# Design review: an antibody Fv against TonB

The target is the energy transducer TonB from Sphingomonadales, possibly a single domain of it.

Target sequence: MSSALELYRAALWRQIDAHRPRGVTMRGTAMIRFRLSPDGALIEATVSRTSGLIQLDKIALRSVRQAAPFPQAPAGIADTQLTFEIPINFR

Starting Fv: VH: QVQLVQSGAEVKKPGASVKVSCKASGYTFTDYLINWVRQATGQGLEWMGGMKPKNGAIGYAQKFQGRVTMTTNTAISTAYMELSSLRSEDTAVYYCVRDNPFGYVGEGKEVEIPWGQGTLVTVSS VL: QSVLTQPPSASGTPGQRVTISCSGSSSDIDFEDLSWYQQLPGTAPKLLIYSGNKRPSGVPDRFSGSKSGTSASLAIGGLQSEDEADYYCAALDDSSEDLWVFGGGTRLTVL

A model of the two together, with the target as the first chain:
């Protein structure tokens, strides 16, 4: 149950990472909180911890938006468990 | 309704500073970004910088780095833009613009980008 | 430097359809989140189109947007005299520290 959710979270992170725009030269980390429907649609996303730079925060949010839709949630996961917080790192 | 009301026109001499205010109403001030955009007479739009009042995230356009300071007073829902070392080419209308935090992607949500009425700053000797 | 290029002017007669292009000089510009603004003489700009092709409430459906990887287009159907204005595209440029880059603007004249 928790490992199914942990594996799901890792898959979400990999999909978001694959959609980060190229050419970003700024450095920092934004924490993004986002909520999914059971079928993997993105319902909302917000910056829960700023990188300190508006541009990086917006790029991080765009990466989550552009990665949608996500895989269907694992069976047995309640809708209240489909809120995630993931770091988006810009090295 | 959402309103952004800016301070009145200013006349400045070269070398001075100007501080333009933008009072927001009709929404939760700390939930949105505030951007500043200027327009010289007969010219296009130029982004100067912006910030999110709630978390202190900020970004200045490269052209204005070192001359511009953007601040807020959240108790009175007001944003400020201060531009120093003014030159004649800084003569422009300065706008504040409320911007959605680009990370909201929910279905059916309304997007609105309200602009202030503009503040003419004239720099002349 | 990445620049959004618009024709400096466009014209049409009432009832016609006109289009205004916006193209980028590089692939670093985010055309998926490109916006269009209308600026009537003496007024602040107003949002017409966001996310390349979506229309906010209160904007007539005769305004429409389209996008592709390095370009976008604003179309105005059923042209009216009140559409005479300056039109700007704007987007995020991933290679820049600037949040918005604006096109140079297109002055639309209704003949």
């Amino acid at each position: 149950m928790s490992s199914a959710l942990e594996l799901y979270r890792a898959a979400l992170w990999r999909q978001i990472d694959a959609h980060r725009p190229r050419g970003v030269t700024m450095r920092g980390t934004a924490m993004i909180r986002f909520r999914l429907s059971p079928d993997g649609a993105l319902i909302e996303a917000t910056v829960s911890r700023t990188s300190g730079l508006i541009q990086l925060d917006k790029i991080a949010l765009r990466s989550v938006r552009q990665a949608a839709p996500f895989p269907q949630a694992p069976a047995g996961i309640a809708d209240t468990q489909l809120t995630f917080e993931i770091p988006i790192n810009f090295r | 309704q959402v309103q952004l009301v800016q301070s009145g026109a200013e006349v400045k001499k070269p070398g001075a500073s100007v501080k333009v205010s933008c009072k927001a109403s009709g929404y939760t001030f700390t939930d949105y970004l505030i951007n500043w955009v200027r327009q010289a007479t007969g010219q296009g739009l130029e982004w100067m910088g912006g910030m999110k009042p709630k978390n202190g995230a900020i970004g200045y356009a490269q052209k204005f780095q070192g001359r511009v300071t953007m601040t807020t007073n959240t108790a009175i829902s007001t944003a400020y833009m201060e531009l120093s070392s003014l030159r004649s080419e800084d003569t422009a209308v300065y706008y504040c613009v409320r911007d959605n935090p680009f990370g909201y992607v929910g279905e059916g949500k309304e997007v609105e980008i309200p602009w202030g009425q503009g503040t003419l700053v004239t720099v002349s000797s | 430097q990445s620049v959004l290029t618009q024709p400096p002017s466009a014209s049409g007669t009432p009832g016609q359809r006109v289009t205004i292009s916006c193209s980028g000089s590089s692939s670093d510009i985010d055309f998926e989140d490109l916006s269009w603004y209308q600026q009537l003489p003496g007024t602040a700009p107003k949002l017409l189109i966001y996310s390349g092709n979506k229309r906010p409430s209160g904007v007539p459906d005769r305004f429409s947007g389209s996008k592709s990887g390095t370009s976008a287009s604003l179309a105005i159907g059923g042209l009216q005299s009140e559409d005479e204005a300056d039109y700007y595209c704007a987007a995020l440029d991933d290679s820049s520290e600037d949040l918005w880059v604006f096109g140079g603007g297109t002055r639309l004249t209704v003949l």

The site has a helical stretch from I54 to Q66, where hydrophobic residues mix with the basic K58, R62 and R65. It also takes in a strand from I43 to V47 and loops around P21–M26 and T50–L53.

All structures and outcomes here are computed, not measured, and real binding may differ. Binder residues carry H: (heavy) or L: (light), and target residues have no prefix. Numbering is sequential along each chain.

## 1. H:G50K

The edit places lysine in CDR-H2. The starting design has no reliable pose, so the glycine's contacts are unknown. The variant is predicted to bind worse. It also lacks a reliable pose, leaving no contacts to explain why, and the start remains the working design.

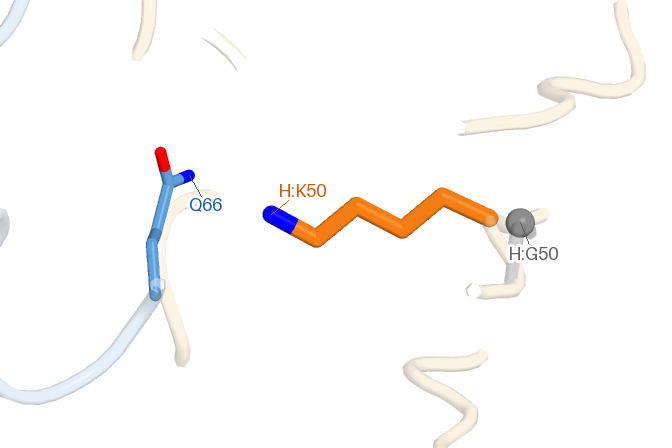
H:G50K near Q66, with the old side chain gray, the new one orange and target residues blue. Only one of the repeated predictions is pictured each time, with dashes for its possible hydrogen bonds; a bond that most other predictions lack is treated as absent in the text.

## 2. L:E97R

This edit reverses the charge of a CDR-L3 glutamate with no established contacts. It is expected to help and enters the working design. The Fv now takes a defined pose, with a backbone hydrogen bond between L:R97 and Q55. Removing an acid or adding a longer, basic side chain may help settle the loop, though that bond alone does not explain the preference.

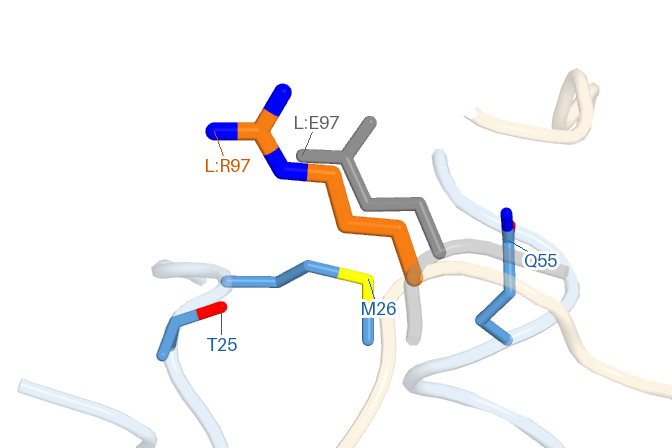
L:E97R with T25, M26 and Q55.

## 3. H:G106I and L:S96A

H:G106 in CDR-H3 grazes I43, and L:S96 in CDR-L3 grazes M26. With both replaced, the Fv is far less likely to bind, by the model, and the edits are dropped. No dependable pose remains. Isoleucine's branching near the backbone or the loss of serine's hydroxyl could disturb a loop, but the two effects cannot be separated.

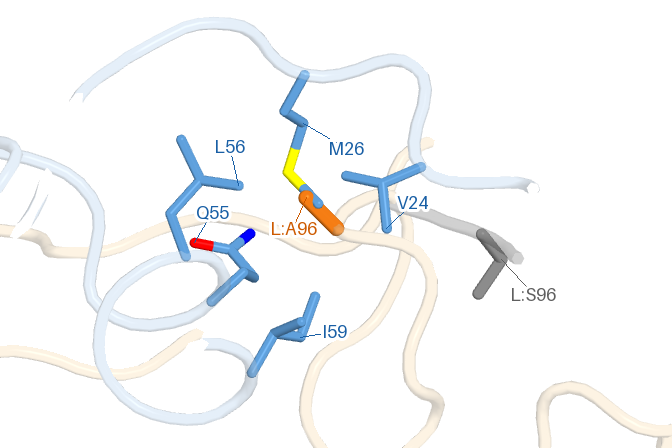
L:S96A overlaid on the earlier pose, with V24, M26, Q55 and I59.

## 4. H:P101L and H:V105I

Both edits enlarge CDR-H3 residues in light contact with the target, H:P101 with L61 and H:V105 with I43. The modelled interaction gets much weaker, so the working design stands. The Fv can no longer be placed with confidence. A change in loop shape is plausible, with neither edit singled out.

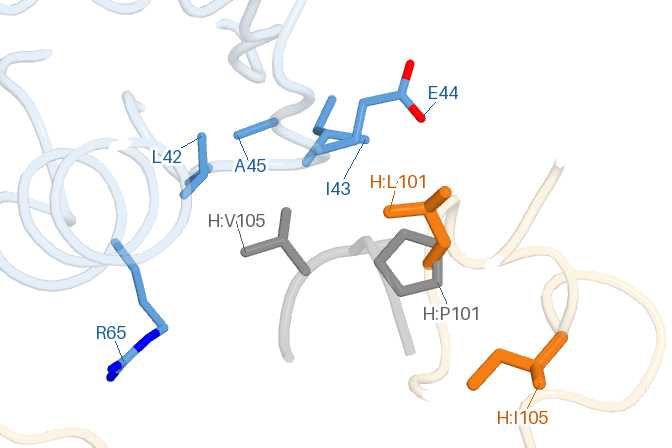
H:P101L and H:V105I overlaid on the earlier pose, with L42 through A45 and R65.

## 5. H:E107Y and L:L92V

H:E107 in CDR-H3 brushes I43, while L:L92 in CDR-L3 brushes K58 and R62. The pair of edits is expected to hurt badly and is not kept. The pose becomes uncertain. Valine may be too short to reach the helix, although such marginal contacts hardly explain so large a loss.

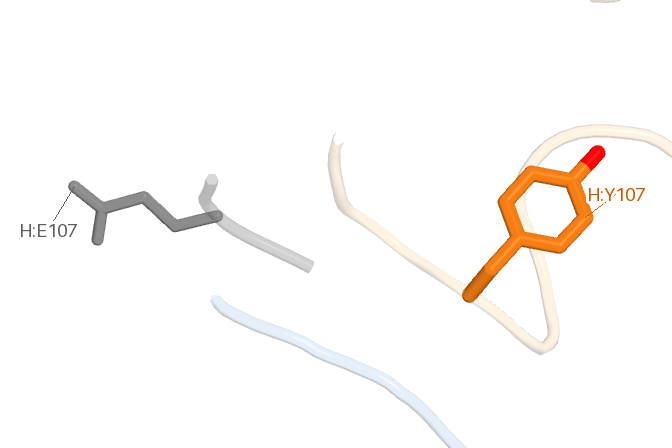
H:E107Y overlaid on the earlier pose, with no target residue near enough to draw.

## 6. H:I58T and L:D94Y

H:I58 in CDR-H2 forms main-chain hydrogen bonds with G52 and I54. L:D94 in CDR-L3 lies against P21, I59 and R62, and forms a salt bridge with R62. The variant is predicted to bind better and becomes the working design.

H:T58 keeps the bond to I54, and L:Y94 rests on P21 and I59. L:S95 gains a backbone hydrogen bond to T25, and L:R97 meets M26. Besides the salt bridge, L:D28 loses its bond to R62, and L:D30 its contacts with R62 and R65. An aromatic ring may suit the nonpolar P21–I59 patch enough to offset those losses, though the threonine may also contribute.

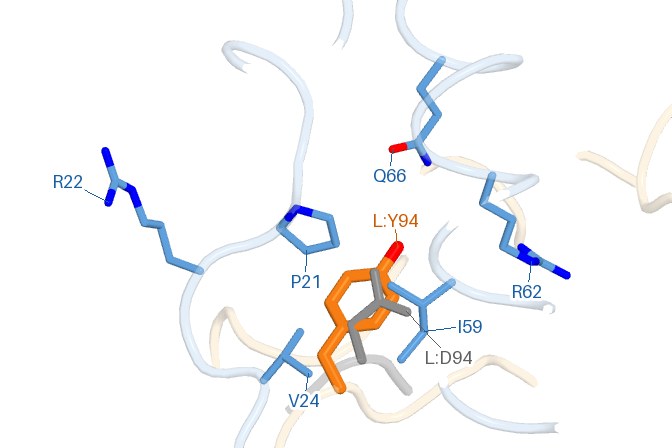
L:D94Y with P21, V24, I59 and R62.

## 7. L:D33H

The CDR-L1 aspartate only just reaches R65. Histidine makes the modelled interaction much weaker, so the aspartate stays. L:H33 holds no stable contact. H:F102 gains packing against D57, but the H:W47–Q55 contact and the H:G106–I43 and L:S95–T25 hydrogen bonds disappear. A negative charge near the basic helix probably matters even without close contact.

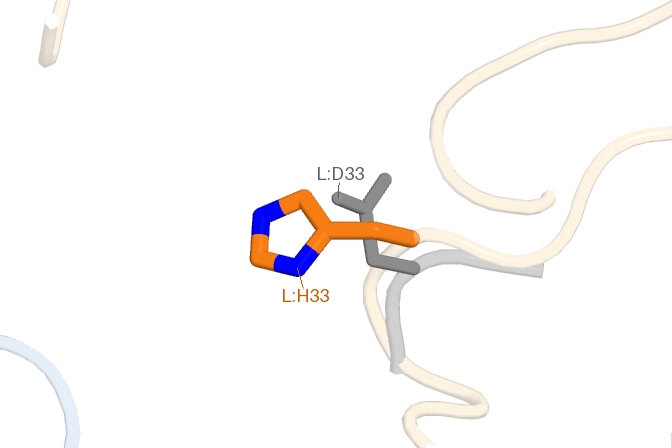
L:D33H, with the old binder overlaid on the new pose and no target residue near enough to draw.

## 8. H:P101F

This CDR-H3 proline has no consistent target contact in the working design. With phenylalanine, the Fv is predicted to bind far worse, and the edit is set aside. No reliable pose emerges. Proline restricts the backbone, so it may be holding the loop in shape in this sequence context.

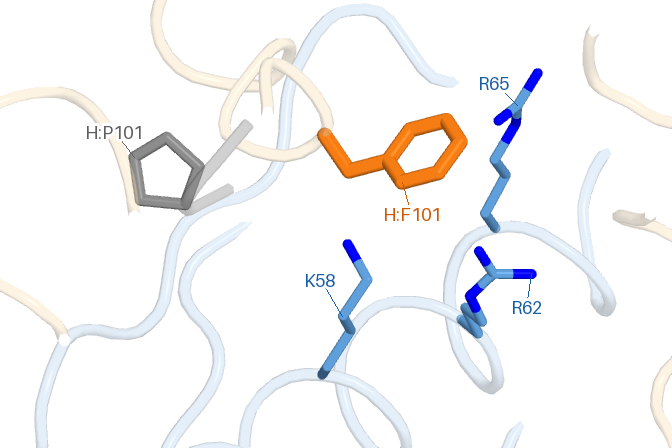
H:P101F overlaid on the earlier pose, with K58, R62 and R65.

## 9. H:N100D and H:G106L

In CDR-H3, H:N100 skims K58, and H:G106 shares a main-chain hydrogen bond with I43. Together the edits are expected to help, and both carry forward. H:D100 forms a salt bridge with K58. H:L106 trades the I43 bond for packing against E44, and H:W47 loses contact with Q55. Charge pairing with the helix is a likely benefit, but it is not isolated from the leucine's effect.

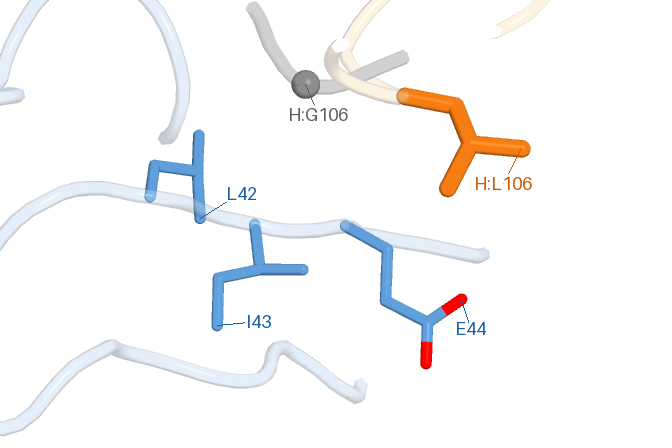
H:G106L with L42, I43 and E44.

## 10. H:P101F, H:G103S, L:D28Y and L:L92F

H:P101 and L:L92 have no stable contacts at this stage. H:G103 in CDR-H3 grazes L61 and R65, and L:D28 in CDR-L1 grazes R22 and G23. By the model, this variant is more likely to bind, and all four edits join the working design.

L:Y28 lies against R22 and G23, and L:F92 against K58. H:F101 lightly touches K58 and L61, as H:S103 does A45, T46 and L61. H:F102 gains packing with I54, while main-chain hydrogen bonds join H:Y104 to A45 and H:L106 to I43. The H:D99–K58 salt bridge and H:L106–E44 contact are lost.

Strand pairing and aromatic cover for the long basic side chains may explain the gain. H:P101F, unfavorable alone, is tolerated here, perhaps because its neighbors have changed.

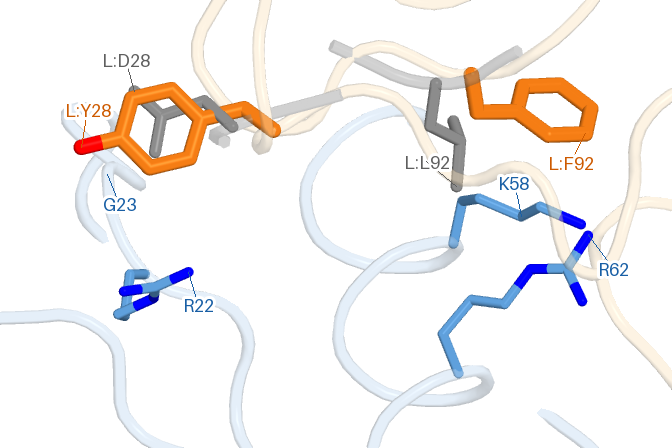
L:D28Y and L:L92F with R22, G23, K58 and R62.

## 11. H:F101R, H:S103V, H:Y104F and H:L106E

H:F101 and H:S103 make the light contacts just described. H:Y104 rests on L42 and R65 and bonds to A45, while H:L106 both packs with and bonds to I43. Predicted binding is about the same, and the working design is retained.

H:R101 still grazes K58 and L61, H:V103 makes a backbone hydrogen bond to T46, and H:F104 packs against T46. The main-chain bonds to A45 and I43 pass to H:V105 and H:E107, and H:V105 meets R65. H:E106 sits against the like-charged E44. The loop appears to slip by one residue while preserving strand pairing, which may explain the tolerance.

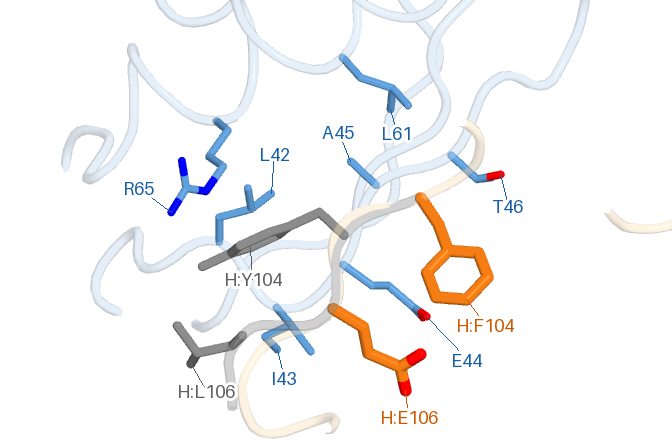
H:Y104F and H:L106E with L42 through T46, L61 and R65.

## 12. H:S103G and L:S95N

H:S103 brushes A45, T46 and L61, and L:S95 in CDR-L3 brushes G23 and T25. The edits are expected to hurt, so both serines stay. H:G103 has no lasting contact, and L:N95 grazes only G23. H:F102 moves from I54 to L61, and H:L106 loses its bond to I43. Glycine's flexibility may loosen the strand pairing, though the asparagine could share responsibility.

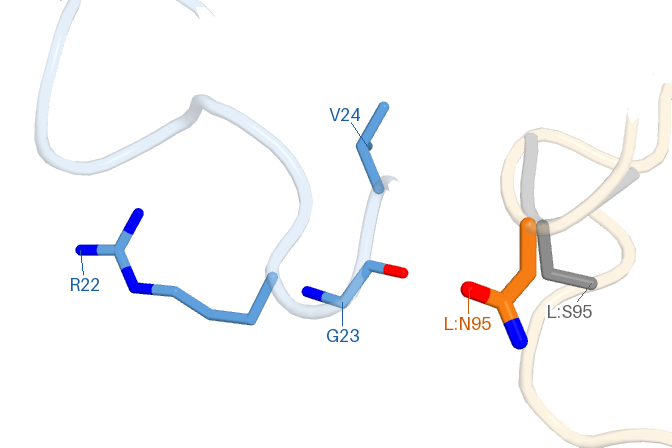
L:S95N with R22, G23 and V24.

## 13. H:L33W and L:D33Y

H:L33 in CDR-H1 sits against I54, and L:D33 now forms salt bridges with K58 and R65. The variant is far less likely to bind, by the model, and is discarded. It has no dependable pose. Loss of the acid is a plausible cause, consistent with L:D33H, and tryptophan may also crowd I54.

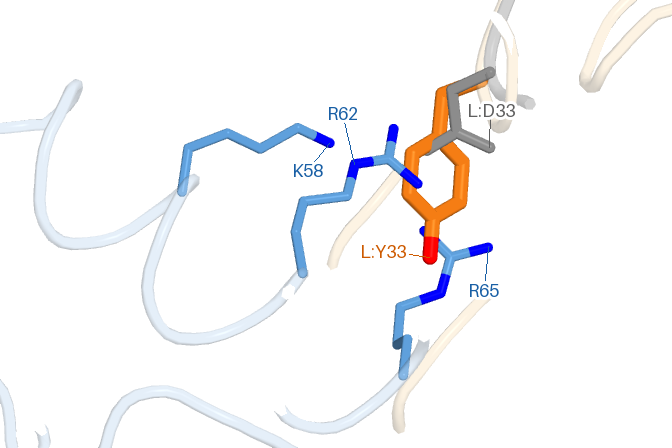
L:D33Y overlaid on the earlier pose, with K58, R62 and R65.

## 14. H:E107D

The edit shortens a CDR-H3 glutamate that has no persistent target contact. The modelled interaction is essentially unchanged, and the glutamate stays. Aspartate also makes no stable contact, so side-chain length probably matters little between these two acids.

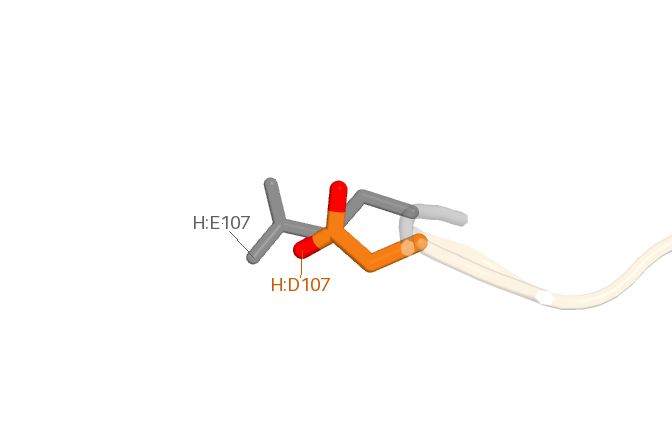
H:E107D, with no target residue near enough to draw.

## 15. L:Y94D and L:R97E

These edits restore two starting residues in CDR-L3. L:Y94 covers P21, I59 and R62, while L:R97 contacts M26 and has a backbone hydrogen bond to Q55. The variant is predicted to bind far worse and is not adopted.

All those contacts persist, L:D94 adds a salt bridge to R62, and L:D30 gains packing there. The contacts therefore do not explain the loss, although it agrees with variants 2 and 6.

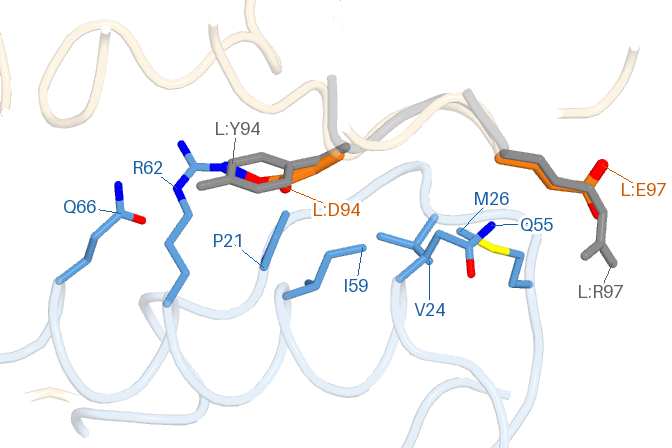
L:Y94D and L:R97E with P21, M26, Q55, I59 and R62.

## What the target wants from a binder

The best design is variant 10, carrying H:I58T, H:N100D, H:P101F, H:G103S, H:G106L, L:D28Y, L:L92F, L:D94Y and L:E97R. It is predicted to bind far better than the start, with moderate confidence in the modelled interface.

Final Fv: VH: QVQLVQSGAEVKKPGASVKVSCKASGYTFTDYLINWVRQATGQGLEWMGGMKPKNGATGYAQKFQGRVTMTTNTAISTAYMELSSLRSEDTAVYYCVRDDFFSYVLEGKEVEIPWGQGTLVTVSS VL: QSVLTQPPSASGTPGQRVTISCSGSSSYIDFEDLSWYQQLPGTAPKLLIYSGNKRPSGVPDRFSGSKSGTSASLAIGGLQSEDEADYYCAAFDYSSRDLWVFGGGTRLTVL

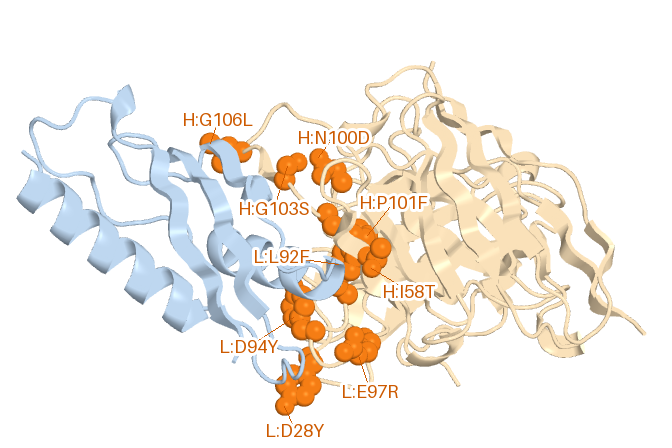
The final complex, with the target pale blue, the binder pale orange and side chains that differ from the start as orange spheres.

The predictions favor acids facing the basic helix: L:D33 at K58 and R65, and L:D30 at R62. Around them, they favor aromatic packing, with L:Y28 on R22 and G23, L:F92 on K58, and L:Y94 on P21, I59 and R62, although each ring arrives with other edits. L:R97, beside M26 and Q55, is the only gain isolated by a single edit.

On the heavy chain, the favored design sets hydrophobic H:L33 and H:F102 against I54. Main-chain hydrogen bonds link H:T58 to G52 and I54, H:Y104 to A45, and H:L106 to I43. CDR-H3 side chains seem able to vary where that strand pairing survives.

The predictions argue against replacing L:D33 or returning both L:Y94 and L:R97 to acids, since an extra salt bridge need not improve a design. They also suggest caution with CDR-H3 residues that scarcely contact the target, where an edit's effect can depend on the surrounding sequence.